The target is a DUF465 domain-containing protein from Leptospirillum, and the sequence used here may be one domain of it. The binding site is a helical surface, approached by a 92-residue minibinder. All structures and changes in binding described here come from computation, not experiment.

Target sequence: MDEIAKKRHEIEAMKSRHDALDTRLAELSRRGILTEEENREMTRIKWEKRDLKEKIVQGESRLEHSSGSA

Starting binder sequence: MSVADILIKAFEEVLKDEELSPEMRKVVEKLIEAAKKNREKVDSVEGHSELAKHDKALGILIDLATPEADEDSVEFARLMIKIKKEIKKLLQ

Computed backbone of the complex, before any changes:
């Protein structure tokens, strides 16, 4: 039980981070003309969001299999 | 095999999945074409490991080939997981 609760907590933390990155991406997008550094940040955010989403989906799938097979 | 060759081979293996939706099939086909068109860029990607190089190259191809894709969808994420699994097999 502690292992499942820890995994759920990790997934929720990833979801919160994904949401925070969405907010930052929207802020950068509103500026119109971006510096080189801001463009690099937007690219980094997009890639981190993609990575987080993969981990969330994979983690939820693993929890579903653990719960369903017991 | 080059980075581009490994990525194309992984994409072709994923295309064999008959349960792939038409939208995700189109995404994979666009990734293959982008890898062919951008071979030199893909093959020159730097990284700490072979896996890191291929993950970075995949990210570059996604940005070039499918900017319109809904990357927040579960379906897209499952496709990415499947592609990365095939890459790992090829790098063994």
């Amino acid at each position: 039980m502690d292992e499942i609760a820890k995994k759920r907590h990790e997934i929720e933390a990833m979801k919160s981070r994904h949401d925070a990155l969405d907010t930052r991406l929207a802020e950068l997008s509103r500026r119109g003309i971006l510096t080189e550094e801001e463009n690099r940040e937007m690219t980094r955010i997009k890639w981190e969001k993609r990575d987080l989403k993969e981990k969330i989906v994979q983690g939820e799938s693993r929890l579903e299999h653990s719960s369903g097979s017991a | 095999m080059s980075v581009a060759d490994i990525l194309i081979k992984a994409f072709e293996e994923v295309l064999k999945d008959e349960e792939l939706s038409p939208e995700m099939r189109k995404v994979v086909e666009k990734l293959i074409e982008a890898a062919k068109k951008n071979r030199e860029k893909v093959d020159s990607v730097e990284g700490h490991s072979e896996l890191a190089k291929h993950d970075k190259a995949l990210g570059i191809l996604i940005d070039l080939a499918t900017p319109e894709a809904d990357e927040d969808s579960v379906e897209f994420a499952r496709l990415m997981i499947k592609i990365k699994k095939e890459i790992k097999k090829l790098l063994q």

The site comprises target residues His18, Asp22, Lys46, Trp47, Lys49, Arg50, Asp51, Lys53, Glu54, Val57 and Gln58. The binder faces it with helices 3 and 4 and the loop between them. Every mutation is in the binder. Each mutant is made from and compared with the best design so far, initially the starting sequence, and its mutations are carried forward only where stated.

## Mutant 1

The mutations are serine 73 to isoleucine, alanine 77 to glutamate, methionine 80 to valine and lysine 84 to arginine. Loop residue Ser73 grazes target Lys53. On helix 4, Ala77 packs against target Lys53 and Val57, Met80 and Lys84 lie against target Glu54, and Lys84 also forms a salt bridge with it.

Taken together, these mutations appear to strongly disfavor predicted binding. No reliable pose emerges, and no single mutation can be blamed.

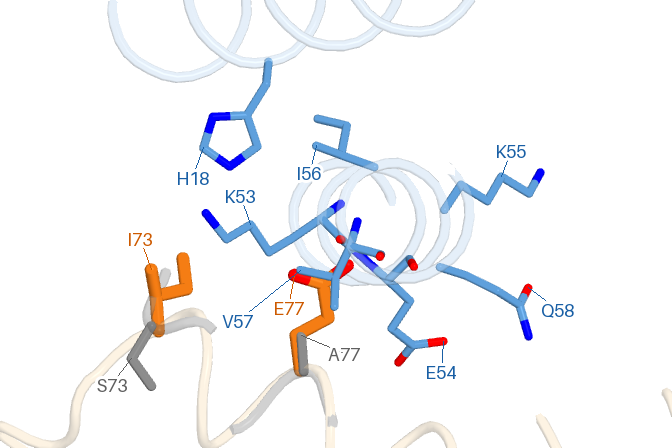
Alanine 77 to glutamate and serine 73 to isoleucine, overlaid on the earlier pose near target Lys53, Glu54 and Val57, with old side chains gray, new ones orange and target residues blue. Here and below, any dashes link polar atoms that lie close in one sampled model; a bond that most other predictions lack is treated as absent in the text.

## Mutant 2

This mutant combines lysine 56 to serine, serine 73 to methionine, valine 74 to isoleucine and lysine 84 to arginine. Lys56 rests on target Trp47, Ser73 skims target Lys53, Val74 meets target Val57, and Lys84 pairs with target Glu54.

Predicted affinity declines sharply. The binder's placement is too uncertain to show why.

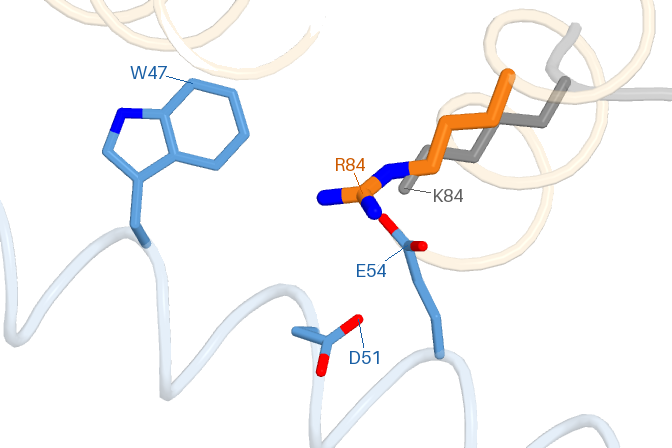
Lysine 84 to arginine, with target Trp47, Asp51 and Glu54.

## Mutant 3

The mutation is isoleucine 81 to methionine. On helix 4, Ile81 packs against target Glu54, Val57 and Gln58.

The prediction is much weaker binding. Met81 keeps only the Glu54 contact. Binder Ile60 also loses its packing on target Trp47, Asp63 its hydrogen bond to that ring, and Ala77 its contact with target Lys53. Branched isoleucine may seat the helix in a way that flexible methionine cannot.

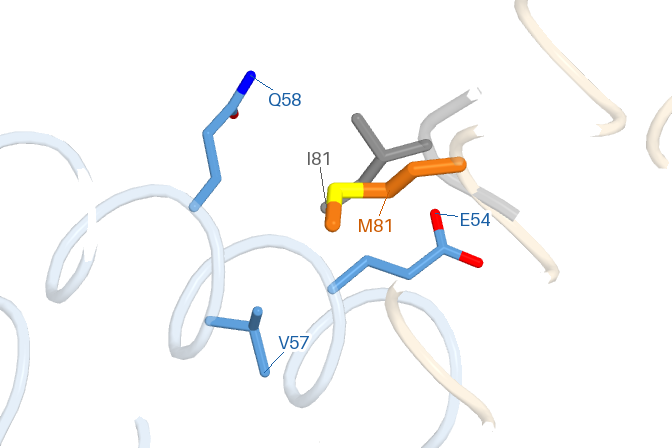
Isoleucine 81 to methionine, with target Glu54, Val57 and Gln58.

## Mutant 4

The mutations are aspartate 63 to methionine, glutamate 71 to leucine, alanine 77 to lysine and isoleucine 81 to glutamate. Asp63 and Glu71 form salt bridges with target Arg50, and Asp63 hydrogen-bonds to target Trp47. Ala77 and Ile81 both touch target Val57.

In short, predicted binding is far worse, with no dependable pose. Removing both acidic partners of Arg50 may contribute, as may placing charges beside Val57.

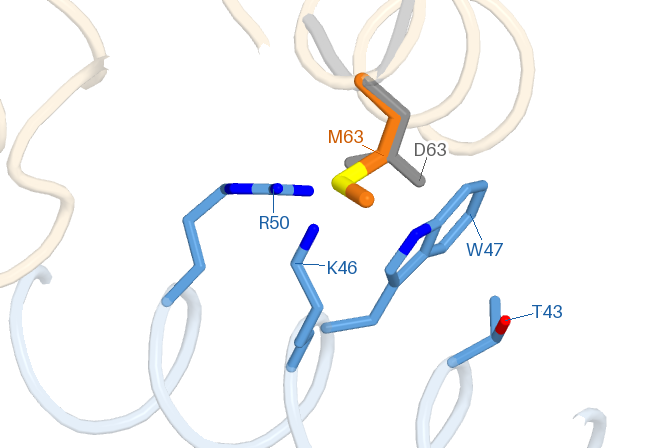
Aspartate 63 to methionine, overlaid on the earlier pose near target Lys46, Trp47 and Arg50.

## Mutant 5

Here the only mutation is alanine 77 to glutamate. The alanine's methyl group lies against target Lys53 and Val57.

On its own, this mutation appears to strongly disfavor predicted binding, and the complex cannot be modelled with confidence. Glutamate could in principle pair with Lys53, but the space is probably too tight and too close to target Glu54. This change could suffice to explain mutant 1.

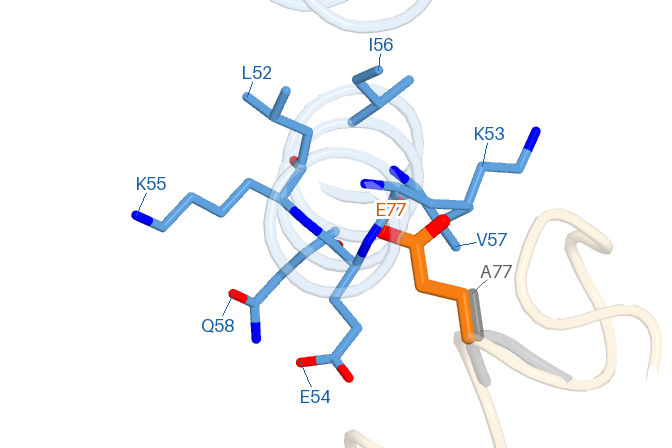
Alanine 77 to glutamate, overlaid on the earlier pose near target Lys53, Glu54 and Val57.

## Mutant 6

This mutant carries lysine 56 to glutamate, glutamate 71 to proline, valine 74 to isoleucine and alanine 77 to proline. Lys56 contacts target Trp47, Glu71 pairs with target Arg50, and Val74 and Ala77 meet target Val57.

Computed affinity falls steeply, and no clear binding mode remains. Proline may distort helix 4, though its effect is not isolated.

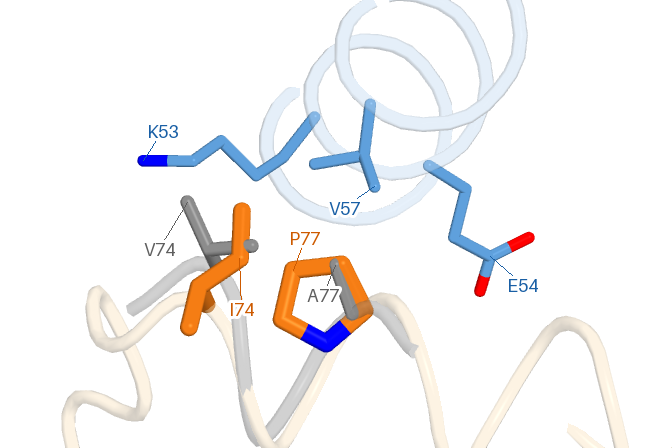
Alanine 77 to proline and valine 74 to isoleucine, with target Lys53, Glu54 and Val57.

## Mutant 7

The mutations are isoleucine 62 to glutamate, aspartate 63 to valine, aspartate 72 to glutamine and isoleucine 81 to asparagine. Ile62 and Asp63 engage target Arg50, and Ile81 rests against target Glu54, Val57 and Gln58. Loop residue Asp72 sits near target Asp22, forms a salt bridge with target Lys49, and hydrogen-bonds to target His18 and, through the backbone, Lys53.

The prediction is greatly reduced binding, without a trustworthy pose. Losing two acids and two hydrophobic side chains at once leaves several possible causes.

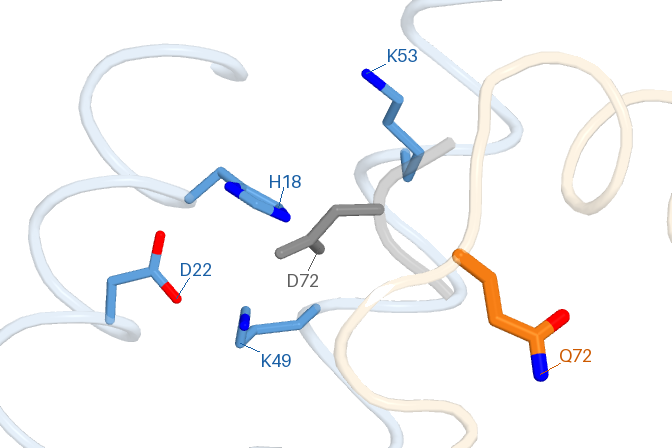
Aspartate 72 to glutamine, overlaid on the earlier pose near target His18, Asp22, Lys49 and Lys53.

## Mutant 8

This mutant combines lysine 56 to tryptophan, aspartate 63 to asparagine, glutamate 71 to aspartate and isoleucine 81 to phenylalanine. Lys56 and Asp63 contact target Trp47, Asp63 and Glu71 pair with target Arg50, and Ile81 packs by target Val57.

In brief, binding is expected to be much worse. The pose is unresolved, though neutralizing Asp63 or crowding the interface with rings could be responsible.

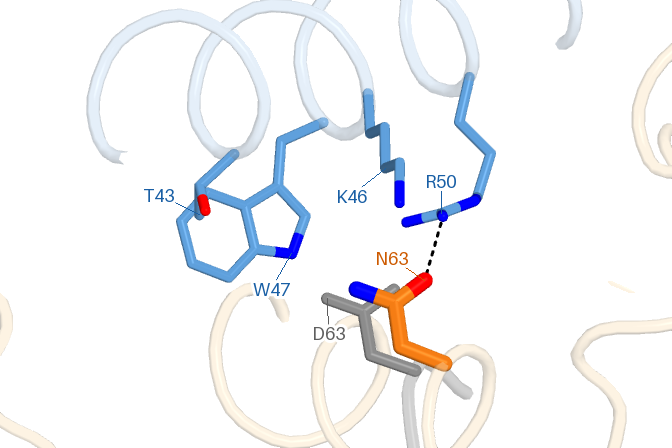
Aspartate 63 to asparagine, with target Lys46, Trp47 and Arg50.

## Mutant 9

The mutation is isoleucine 60 to valine, on helix 3, where the isoleucine packs against target Trp47.

By itself, it appears roughly neutral for predicted binding and is not retained. Val60 still reaches the ring, suggesting that the extra carbon matters little.

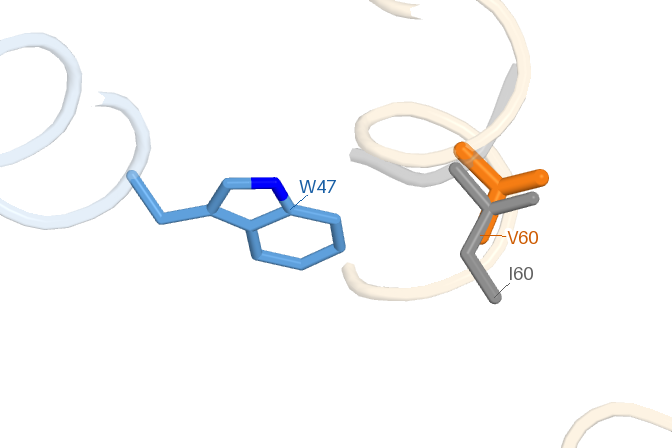
Isoleucine 60 to valine, with target Trp47.

## Mutant 10

The mutation is glycine 59 to isoleucine. This helix 3 glycine makes only glancing contact with target Trp47 and Arg50.

For this mutant, predicted affinity declines. Ile59 packs on Trp47, but binder Lys56 and Ile60 lose that contact, and Lys84 stops packing on target Glu54. New packing by binder Glu71 on target Lys49 and Arg50, and by Ala77 on Glu54, does not compensate. The branched side chain may displace its neighbors and shift the binder.

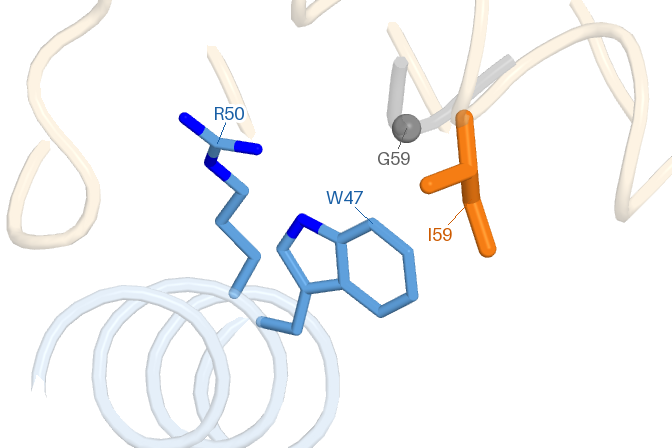
Glycine 59 to isoleucine, with target Trp47 and Arg50.

## Mutant 11

The mutations are lysine 56 to isoleucine, glycine 59 to valine, arginine 78 to aspartate and lysine 84 to tyrosine. Lys56 lies on target Trp47, which Gly59 grazes. Arg78 brushes target Val57, and Lys84 pairs with target Glu54.

The prediction is far weaker binding, with no settled pose. Branching at position 59 and the loss of Lys84's charge are plausible contributors.

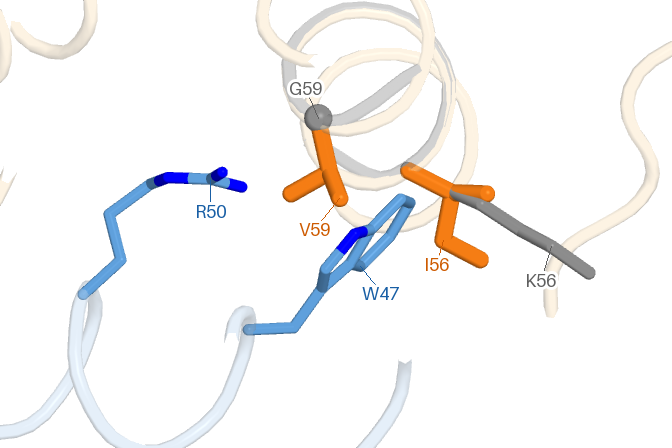
Glycine 59 to valine and lysine 56 to isoleucine, overlaid on the earlier pose near target Trp47 and Arg50.

## Mutant 12

The mutation is methionine 80 to histidine, replacing a side chain that lies along target Glu54.

In short, predicted binding is much worse, and the binder cannot be placed reliably. A short, mostly uncharged ring may fit poorly where a long, flexible chain does.

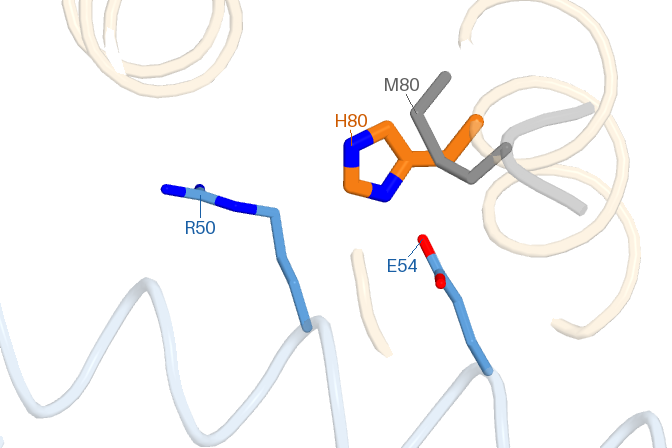
Methionine 80 to histidine, with target Arg50 and Glu54.

## Mutant 13

This mutant carries lysine 56 to glutamate, aspartate 72 to glutamate, alanine 77 to leucine and arginine 78 to tyrosine. Lys56 touches target Trp47, and Asp72 engages target His18, Lys49 and Lys53. Ala77 packs on target Lys53 and Val57, while Arg78 skims Val57.

Together, these mutations appear to strongly disfavor predicted binding. No convincing pose is found, although crowding at position 77 would be consistent with mutant 5.

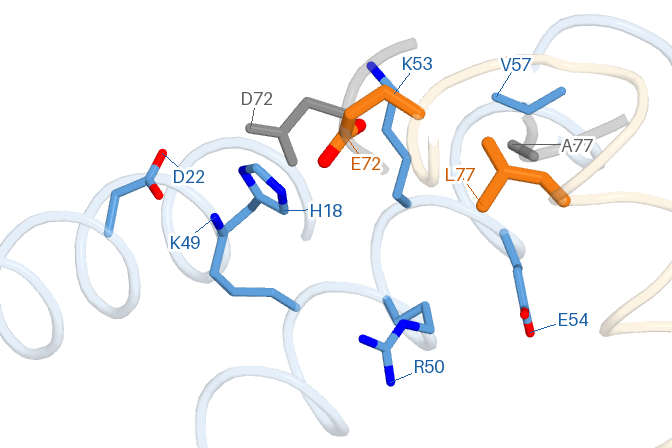
Aspartate 72 to glutamate and alanine 77 to leucine, with target His18, Lys49, Lys53 and Val57.

## Mutant 14

The mutation is methionine 80 to arginine. The methionine packs against target Glu54.

Predicted affinity improves, making this the best design so far. Arg80 keeps that packing, adds a salt bridge to Glu54 and lies against target Arg50, while binder Ala77 loses its packing on target Lys53. Arginine offers a long, flexible chain with a charged tip, and the new ion pair probably outweighs repulsion from Arg50.

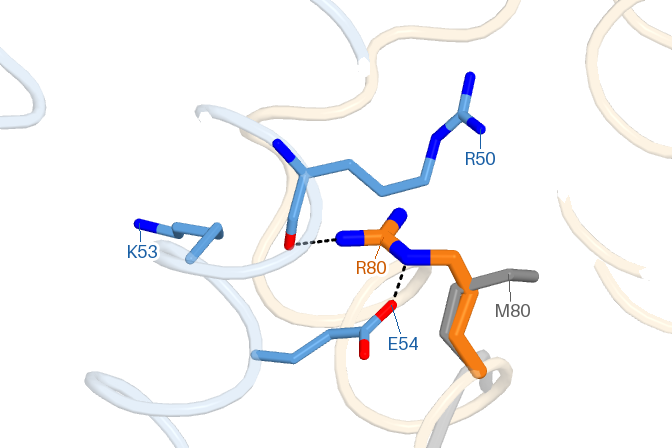
Methionine 80 to arginine, with target Arg50, Lys53 and Glu54.

## Mutant 15

The mutations are isoleucine 60 to glutamine, glutamate 71 to tyrosine, arginine 80 to lysine and lysine 85 to glutamine. Ile60 rests on target Trp47, Glu71 pairs with target Arg50, Arg80 spans Arg50 and target Glu54, and Lys85 grazes target Gln58.

The prediction is greatly weakened binding, with an uncertain pose. Given the accompanying changes, this does not show whether lysine can replace Arg80.

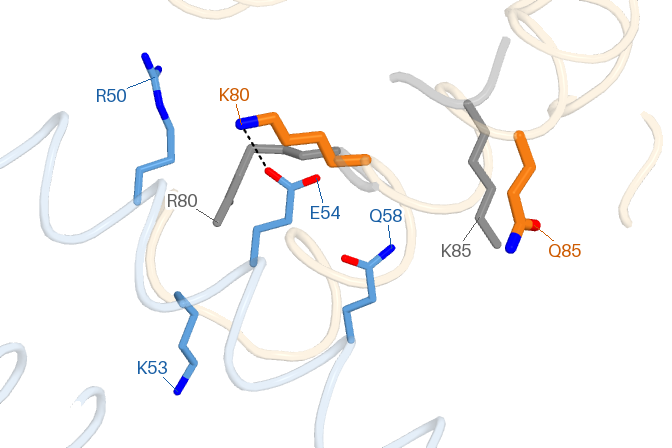
Arginine 80 to lysine and lysine 85 to glutamine, with target Arg50, Glu54 and Gln58.

## Mutant 16

The mutation is glutamate 71 to aspartate. This loop glutamate forms a salt bridge with target Arg50.

In brief, predicted binding is better, and this becomes the best design so far. Asp71 keeps the salt bridge and also packs against Arg50, perhaps because the shorter acid holds the pair more snugly. Its presence in mutant 8 shows how a combination can hide a useful mutation.

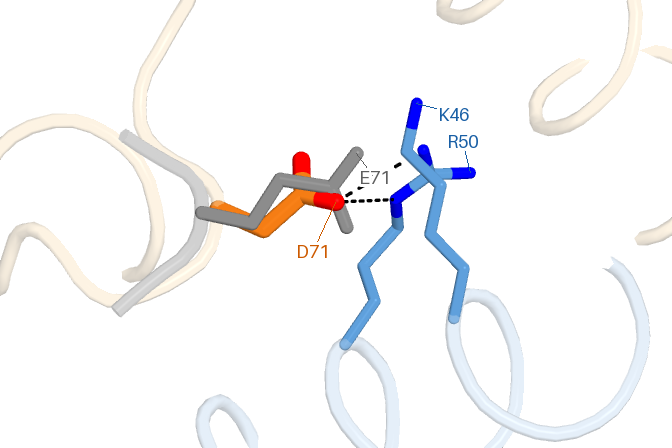
Glutamate 71 to aspartate, with target Lys46 and Arg50.

## Mutant 17

The mutation is alanine 52 to glutamate, at a helix 3 position with no consistent target contact.

Taken alone, it appears neutral for predicted binding and is not retained. Glu52 likewise stays clear of the target, which probably explains the lack of effect.

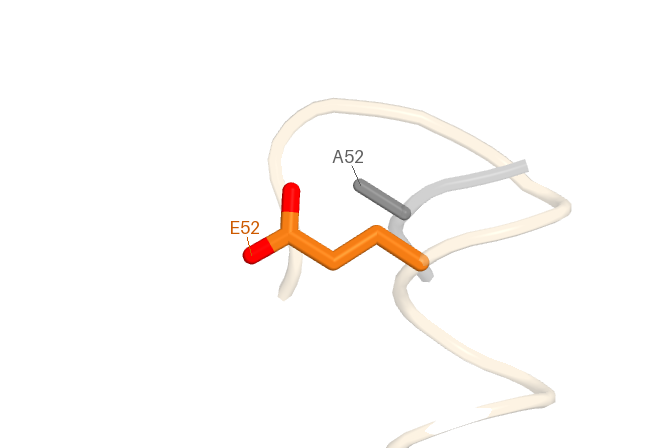
Alanine 52 to glutamate, with no target residue near enough to be drawn.

## Mutant 18

This mutant combines alanine 52 to glutamate, glycine 59 to asparagine, threonine 66 to leucine and arginine 78 to leucine. Ala52 and loop residue Thr66 have no regular target contacts. Gly59 skims target Trp47 and Arg50, and Arg78 skims target Val57.

Computed affinity improves, and all four mutations enter the best design so far. Asn59 packs on Trp47 and hydrogen-bonds to Arg50, which isoleucine's side chain could not do. Leu78 makes hydrophobic contact with Val57 as binder Ala77 loses it, and binder Lys84 gains packing on target Glu54. Glu52 and Leu66 remain out of contact, so Asn59 and Leu78 are the likelier contributors, although neither is tested alone.

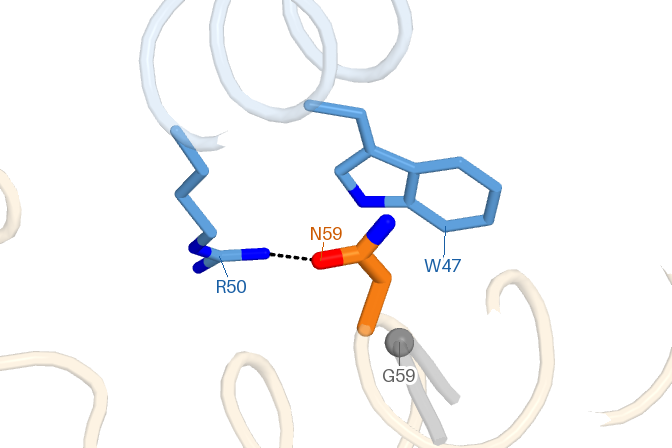
Glycine 59 to asparagine, with target Trp47 and Arg50.

## Mutant 19

The mutation is alanine 77 to glycine. The alanine now only brushes target Lys53, Glu54 and Val57.

The prediction is much weaker binding. Gly77 makes no lasting contact, binder Asp63 loses a salt bridge to target Lys46, and binder Arg80 loses its packing on Glu54 and a hydrogen bond to the backbone of target Arg50. Glycine may loosen helix 4, suggesting that this position needs to be both small and helix-stabilizing.

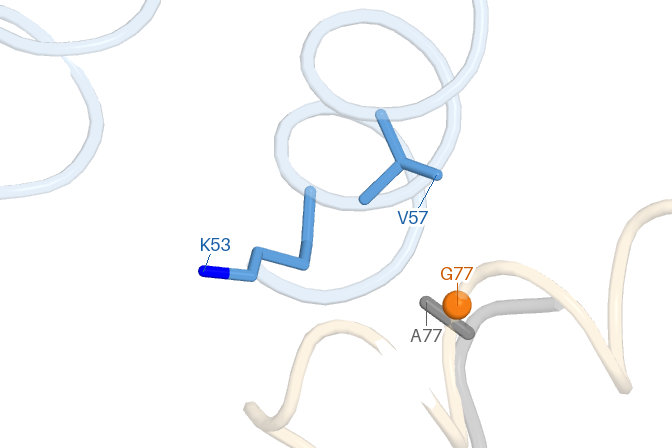
Alanine 77 to glycine, with target Lys53 and Val57.

## Final design

Mutant 18 is the best overall, with a confidently modelled interface and far better predicted binding than the start. It carries Glu52, Asn59, Leu66, Asp71, Leu78 and Arg80.

Final binder sequence: MSVADILIKAFEEVLKDEELSPEMRKVVEKLIEAAKKNREKVDSVEGHSELEKHDKALNILIDLALPEADDDSVEFALLRIKIKKEIKKLLQ

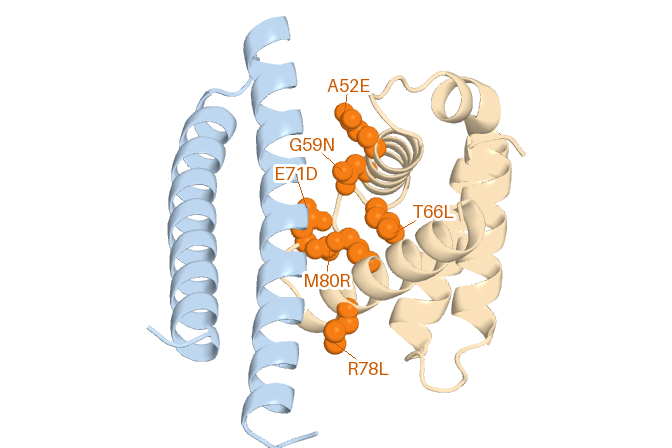
The final complex, with the target pale blue, the binder pale orange and side chains that differ from the start as orange spheres.

## What the target wants

The predictions favor matched charges alongside two packing patches. Target Arg50 is central, taking salt bridges from binder Asp63 and Asp71, a hydrogen bond from Asn59 and packing from Ile62. Asp63 also reaches target Lys46 and Trp47, while Asp72 ties the loop to target His18, Lys49 and Lys53. Target Glu54 suits long, positive side chains, here binder Arg80 and Lys84.

Target Trp47 is covered by binder Lys56, Asn59 and Ile60, with valine tolerated at 60. At the other patch, binder Val74 and Leu78 meet target Val57, and Ile81 packs against target Glu54 and Gln58.

Single mutations argue against glutamate or glycine in place of binder Ala77, isoleucine at 59, histidine at 80 and methionine at 81. Removing the acids at 63, 71 or 72 also looks unfavorable in the predictions, though that evidence comes only from combined mutations.